# Side-chain choices in a minibinder for a CRM domain-containing protein

The target is a CRM domain-containing protein from Acidithiobacillales: MLSSKERQALKARAHPLQPVLLVGSAGLGPALMEELDRVLLHHELIKVRLPAVERELRDAMVAEILATSGAEAIARIGRILILYRPRPPEPGTLASAATPVPARKVAARRTRH

The starting design is an 81-residue minibinder: QLTMKQYARNFLKDIADADGELARRLAEAIRRFIRNGGLEQAPAFRREAEALYRRYGSSPEDRELFDWFLDGLEAAVESEQ

The site on the target comprises a helix bearing Lys11 and His15, the loop beginning at Pro16, and strands bearing Ala75, Ile77 and Ile82, bordered by the basic Lys47, Arg49, Arg55 and Arg79. The binder meets it mainly with its first and fourth helices.

All structures here are computed, and every binding outcome is inferred from them rather than measured. Each variant is made from, and compared with, the best design so far, called the working design.

## The fourth helix and the amino terminus

Where p.Glu61Met is made, the binder's predicted affinity falls. Glu61, on the fourth helix, forms a salt bridge with target Arg55, which neutral methionine cannot do. The variant has no reliably modelled binding position, so the missing charge is only a likely cause. Glu61 stays.

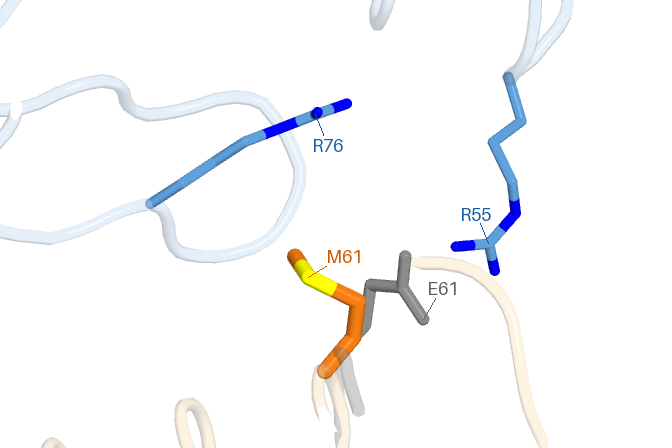
The p.Glu61Met replacement near target Arg55 and Arg76, with the old side chain gray, the new one orange and target residues blue. Throughout, dashed lines are the polar contacts of just the one model drawn; the description keeps to bonds found in a majority of the models.

The next variant carries p.Gly72Ala, and predicted affinity is maintained. Glycine's backbone hydrogen bond to target His15 gives way to alanine packing against that residue. Binder Trp68 also loses its backbone bond to His15, and binder Glu64 its contact with target Ala75. Gain and losses may cancel, and the working design is unchanged.

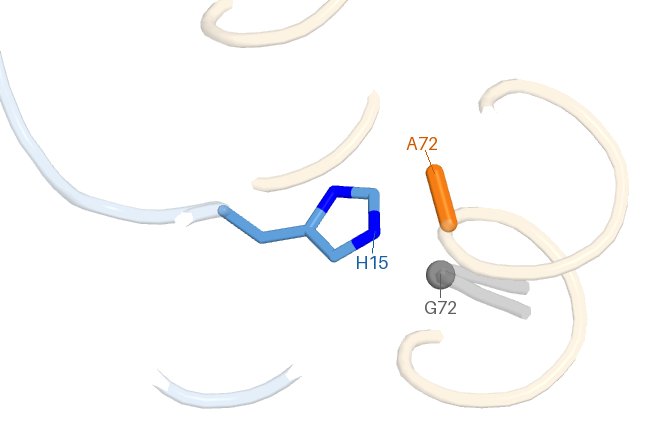
The p.Gly72Ala replacement beside target His15.

Engineered into the working design, p.Trp68Ser greatly loosens predicted binding. The tryptophan bridges the target's helix and strands, touching Lys11, Ala14, His15, Ala75, Ile77 and Ile82. Serine is probably too small and polar to cover this surface, and no dependable complex emerges. Trp68 is retained.

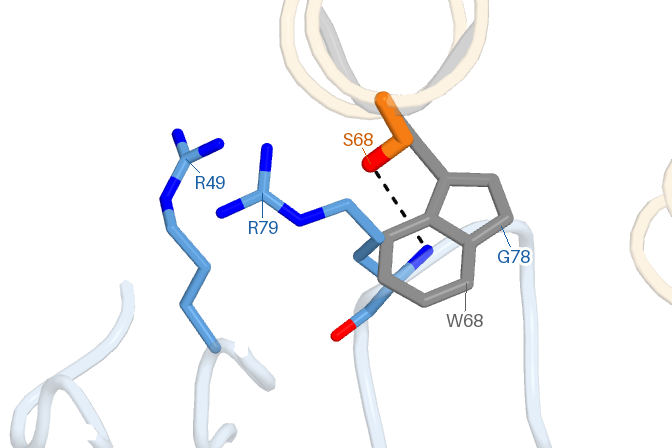
The p.Trp68Ser replacement, with the old binder laid onto the new pose near target Arg49, Gly78 and Arg79.

Where p.Leu2Phe is made, predicted affinity climbs. Leucine, in the binder's amino-terminal loop, rests against target Pro16, whereas the broader aromatic ring also reaches His15. Binder Asn10 gains hydrogen bonds to target Gln18 and the Pro16 backbone. Both effects may contribute, and this variant becomes the working design.

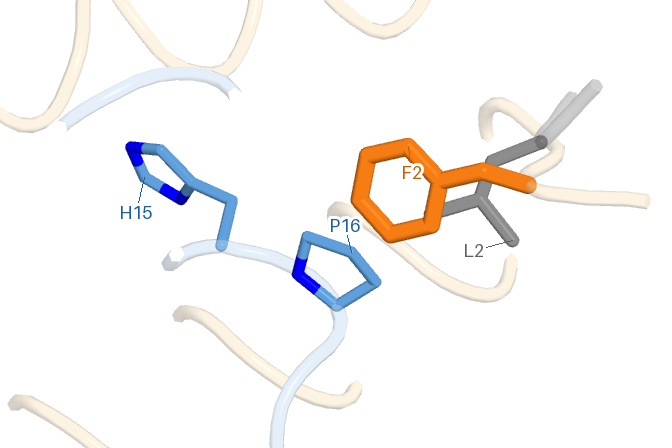
The p.Leu2Phe replacement beside target His15 and Pro16.

## Contacts along the target's strands and helix

With p.Glu64Trp, predicted affinity is much worse. Glu64 lies against target Ala75 and Arg76 and hydrogen-bonds to the Arg76 backbone. A bulky indole probably fits poorly here and lacks glutamate's acceptor oxygens, though the variant's placement is too uncertain to confirm this. Glu64 stays.

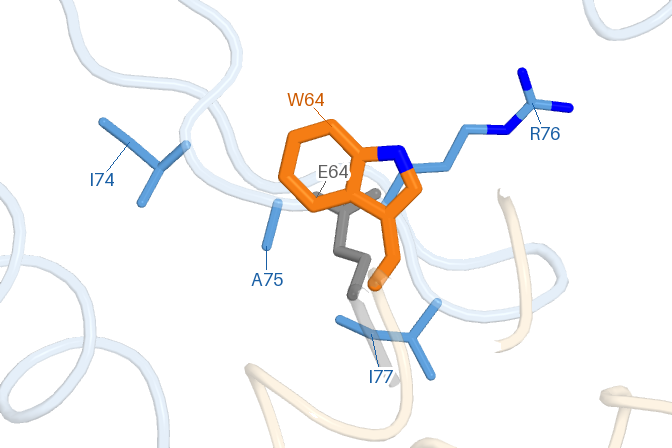
The p.Glu64Trp replacement along target Ile74 to Ile77.

Introduced together, p.Phe2Asn, p.Asn10Phe and p.Asp71Lys sharply weaken predicted binding. Beforehand, Phe2 covers target His15 and Pro16, Asn10 bonds to their backbone and to Gln18, and Asp71 engages target Gln8 and Lys11. Afterwards, the binder cannot be placed with confidence. Lost packing, lost hydrogen bonds and repulsion from Lys11 are all plausible but inseparable causes. None of the replacements is kept.

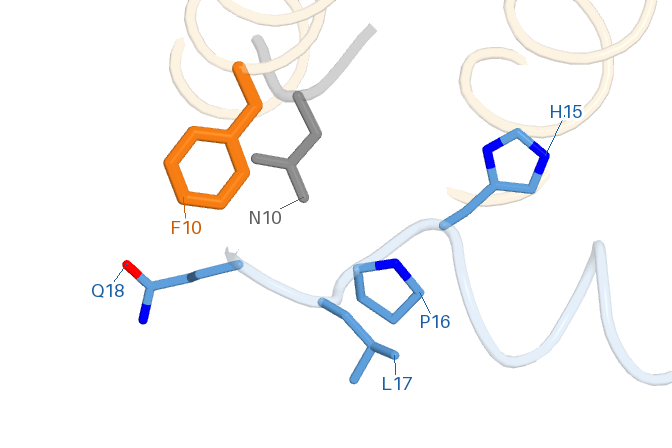
The p.Asn10Phe replacement beside target His15, Pro16, Leu17 and Gln18.

Where p.Asp71Val is made, predicted affinity climbs steeply. Aspartate's hydrogen bond to target Gln8 and salt bridge with Lys11 are exchanged for valine packing against Lys11 and Ala12. Binder Asp67, one turn away, takes over both polar contacts, and the backbone of binder Lys13 gains a bond to target Arg49. The interface thus seems to add nonpolar contact while keeping its polar partners satisfied. Val71 is carried forward.

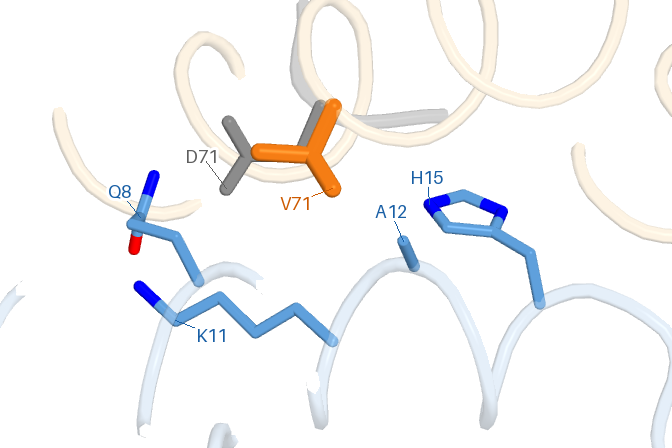
The p.Asp71Val replacement facing target Gln8, Lys11, Ala12 and His15.

The next replacement is p.Ile15Trp, and predicted affinity worsens. Isoleucine, on the binder's first helix, only grazes target Ile77. Tryptophan packs against it, but binder Lys13 loses its bond to target Arg49. The added bulk may disturb its surroundings, and Ile15 stays.

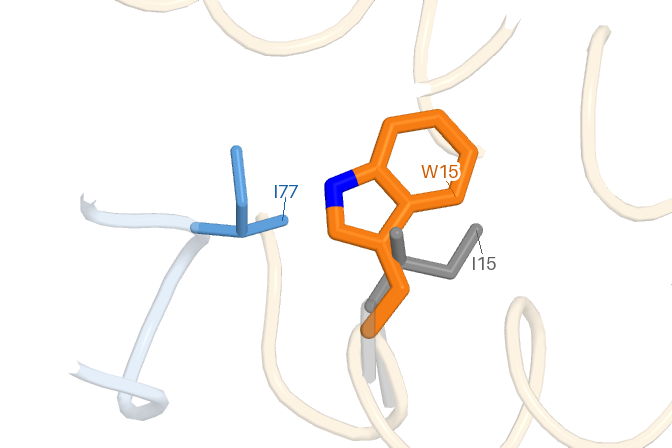
The p.Ile15Trp replacement beside target Ile77.

## The central patch and its rim

Engineered into the working design, p.Glu64Asp, p.Trp68His and p.Ala75Phe greatly loosen predicted binding. Asp64 keeps the bond to the target's Arg76 backbone but loses glutamate's packing. His68 hydrogen-bonds to target His15, yet covers only His15 and Ile77. Binder Phe75 touches target Ala12, as alanine does. Reduced packing is a reasonable explanation, although no single replacement can be blamed. The variant is set aside.

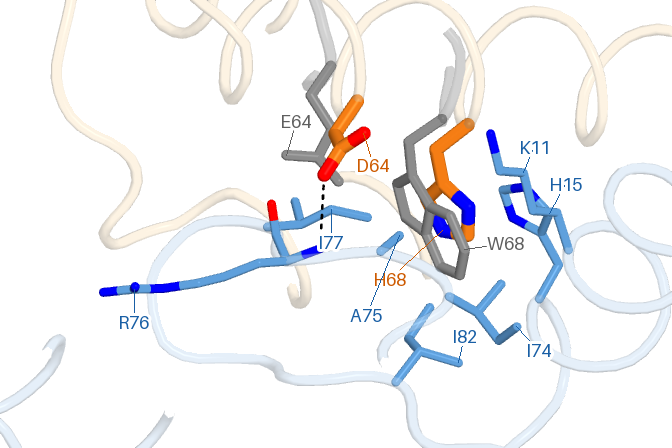
The p.Trp68His and p.Glu64Asp replacements among target residues including His15, Arg76, Ile77 and Ile82.

Where p.Lys13Arg, p.Asp67Asn and p.Ala75Gly are made, predicted affinity drops sharply. Arg13 bonds to target Gln18 in place of the backbone bond to Arg49. Asn67 still reaches target Gln8 but cannot form the Lys11 salt bridge, while Gly75 gives up contact with target Ala12 and may destabilize its own helix. Any of these could matter, and none is kept.

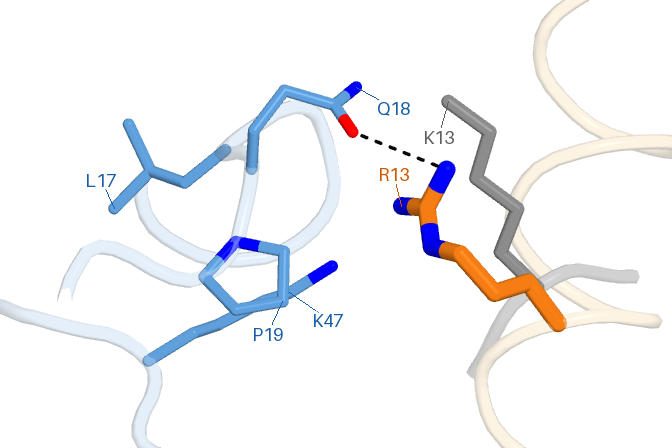
The p.Lys13Arg replacement near target Leu17, Gln18, Pro19 and Lys47.

Another variant combines p.Phe2Thr, p.Glu64Trp and p.Trp68Ile, and predicted affinity is far worse. It removes the ring on target His15 and Pro16, the glutamate at target Arg76 and the central indole, leaving no trustworthy model of the complex. Since p.Glu64Trp alone is already very damaging, the result says little about the other replacements. The working design stands.

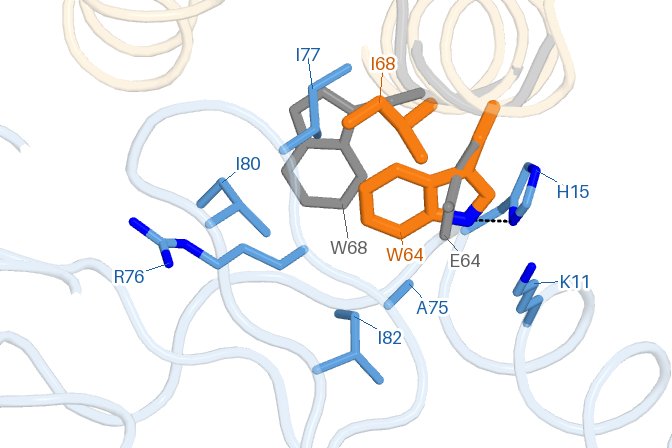
The p.Trp68Ile and p.Glu64Trp replacements, with the old binder laid onto the new pose near target His15, Arg76, Ile77 and Ile82.

## Around target His15 and Ile77

Introduced together, p.Asp19Glu, p.Ile30Thr and p.Gly72Met tighten predicted binding. Binder positions 19, in a loop, and 30, on the second helix, make no consistent target contact before or after. Met72 keeps glycine's backbone bond to target His15 and adds packing against it. Binder Tyr7, Ile15 and Val71 gain contacts with target Pro16, Ile77 and His15, respectively, while binder Phe2, Lys13 and Trp68 lose those with His15, Arg49 and Lys47. Only methionine acts directly at the interface, but its contribution is not isolated. All three replacements are carried forward.

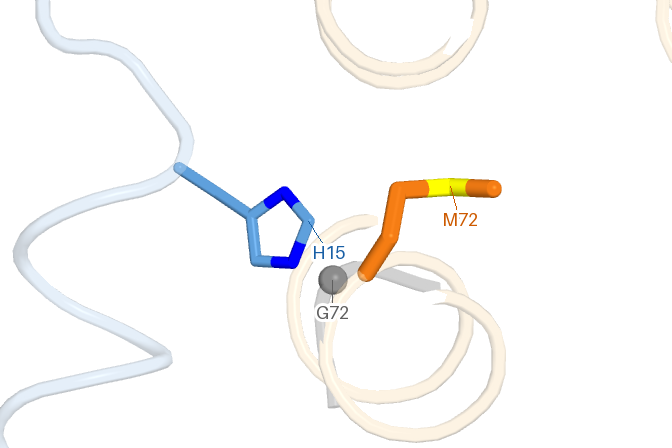
The p.Gly72Met replacement beside target His15.

Where p.Trp68Tyr is made, predicted affinity is preserved. Tyrosine gives up target Lys11, Ala14 and Ala75 but retains the backbone bond to His15 and packing against His15, Ile77 and Ile82. These may be the contacts that matter most. With no clear gain, Trp68 stays.

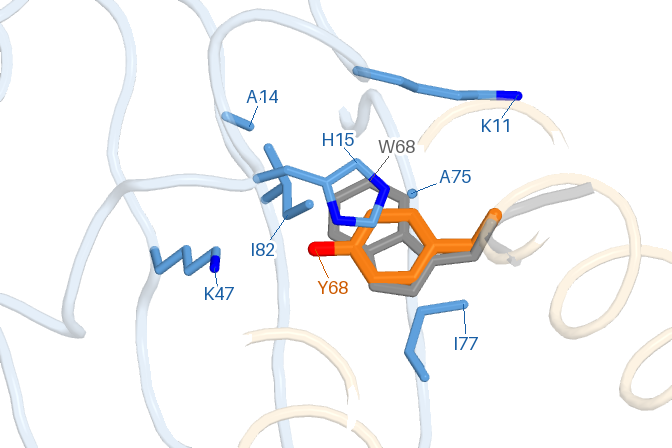
The p.Trp68Tyr replacement among target residues including Lys11, His15, Ile77 and Ile82.

With p.Asn10Ser, predicted affinity is maintained. Asparagine, on the first helix, bonds to target Gln18 and the backbone of His15 and Pro16. Serine keeps the His15 bond and finds target Lys47, apparently an even exchange. The working design keeps Asn10.

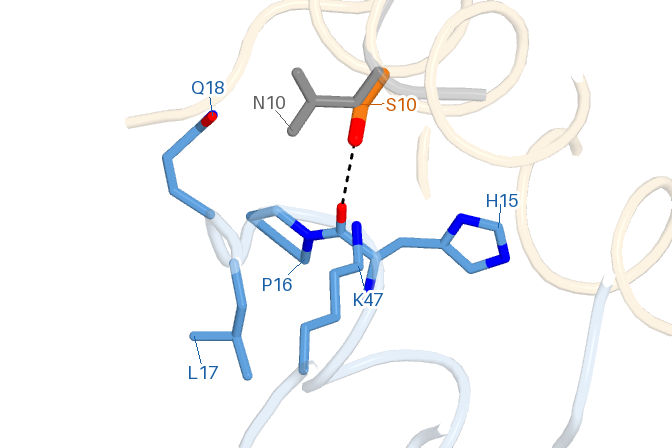
The p.Asn10Ser replacement near target His15 to Gln18 and Lys47.

Engineered into the working design, p.Trp68Phe preserves predicted binding. Phenylalanine keeps the same contacts with target His15, Ile77 and Ile82 as tyrosine, suggesting that neither the indole nitrogen nor a hydroxyl is needed. Trp68 remains.

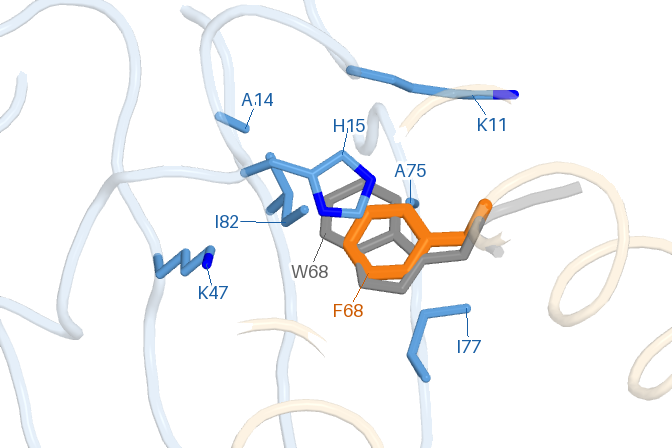
The p.Trp68Phe replacement among target residues including Ala14, His15, Ile77 and Ile82.

Where p.Leu65Phe is made, predicted affinity declines. Leucine, on the fourth helix, scarcely reaches target Ile77, whereas phenylalanine lies against Ile77 and Gly78. Binder Glu61 and Glu64 gain polar contacts, but binder Asn10, Ile15 and Glu64 lose contacts with target Pro16, Ile77 and Ala75, respectively. The ring may shift the interface unfavorably, though the contacts alone do not explain the net loss. Leu65 stays.

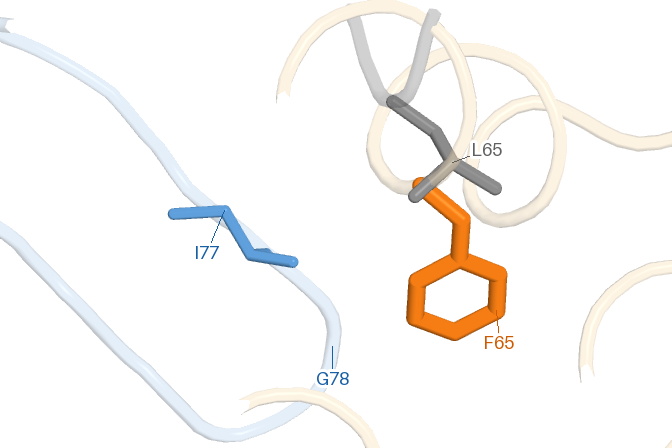
The p.Leu65Phe replacement beside target Ile77 and Gly78.

With p.Met72His, predicted affinity is much worse. Histidine still packs against target His15 but lacks the backbone bond. Binder Ala75 gains contact with His15, while binder Tyr7 leaves target Pro16 and binder Asn10 loses its bonds to the target backbone. Alanine at position 72 also forfeits the His15 bond, without evident cost, so the wider disturbance is the likelier cause. Met72 is retained.

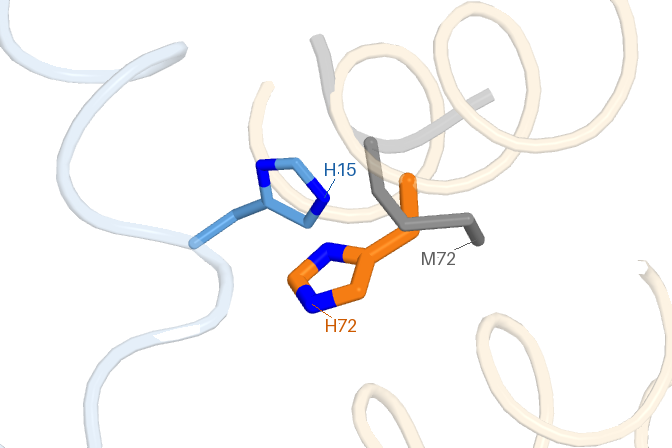
The p.Met72His replacement beside target His15.

## The interface as a whole

The best design carries p.Leu2Phe, p.Asp19Glu, p.Ile30Thr, p.Asp71Val and p.Gly72Met, and is predicted to bind far better than the start: QFTMKQYARNFLKDIADAEGELARRLAEATRRFIRNGGLEQAPAFRREAEALYRRYGSSPEDRELFDWFLVMLEAAVESEQ

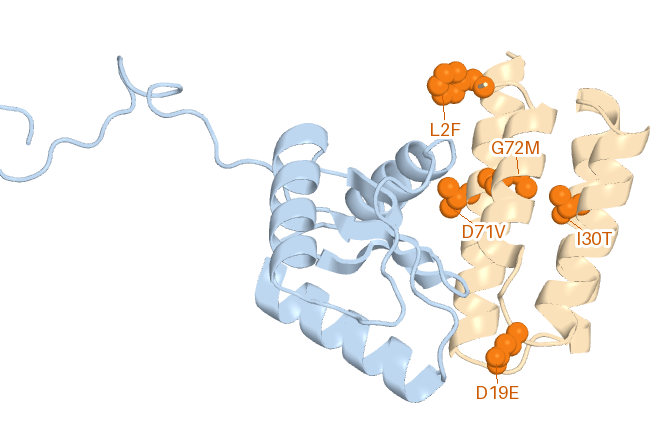
The final complex, with the target pale blue, the binder pale orange and side chains that differ from the start as orange spheres.

The predictions favor a nonpolar patch on the binder's fourth helix. Position 68 suits tryptophan, tyrosine or phenylalanine, spanning target His15, Ile77 and Ile82. Position 71 strongly prefers valine to aspartate against target Lys11 and Ala12. Methionine fits at 72, though its benefit is seen only in combination. Nearby, phenylalanine outperforms leucine at position 2, over target Pro16.

Around this patch, the favored design matches the target's basic residues with acids: binder Asp14 with Lys47, Asp17 with Arg49 and Arg79, Glu61 with Arg55, and Asp67 with Lys11. Of these, only Glu61 is tested alone. Binder Glu64 holds the target's Arg76 backbone, and position 10 accepts a small hydrogen-bonding residue, asparagine or serine.

The predictions disfavor serine at binder position 68, histidine at 72, and methionine at 61 or tryptophan at 64 in place of glutamate. They also disfavor the larger aromatic side chains tried at 15 and 65, where added contact with target Ile77 comes with weaker modelled binding.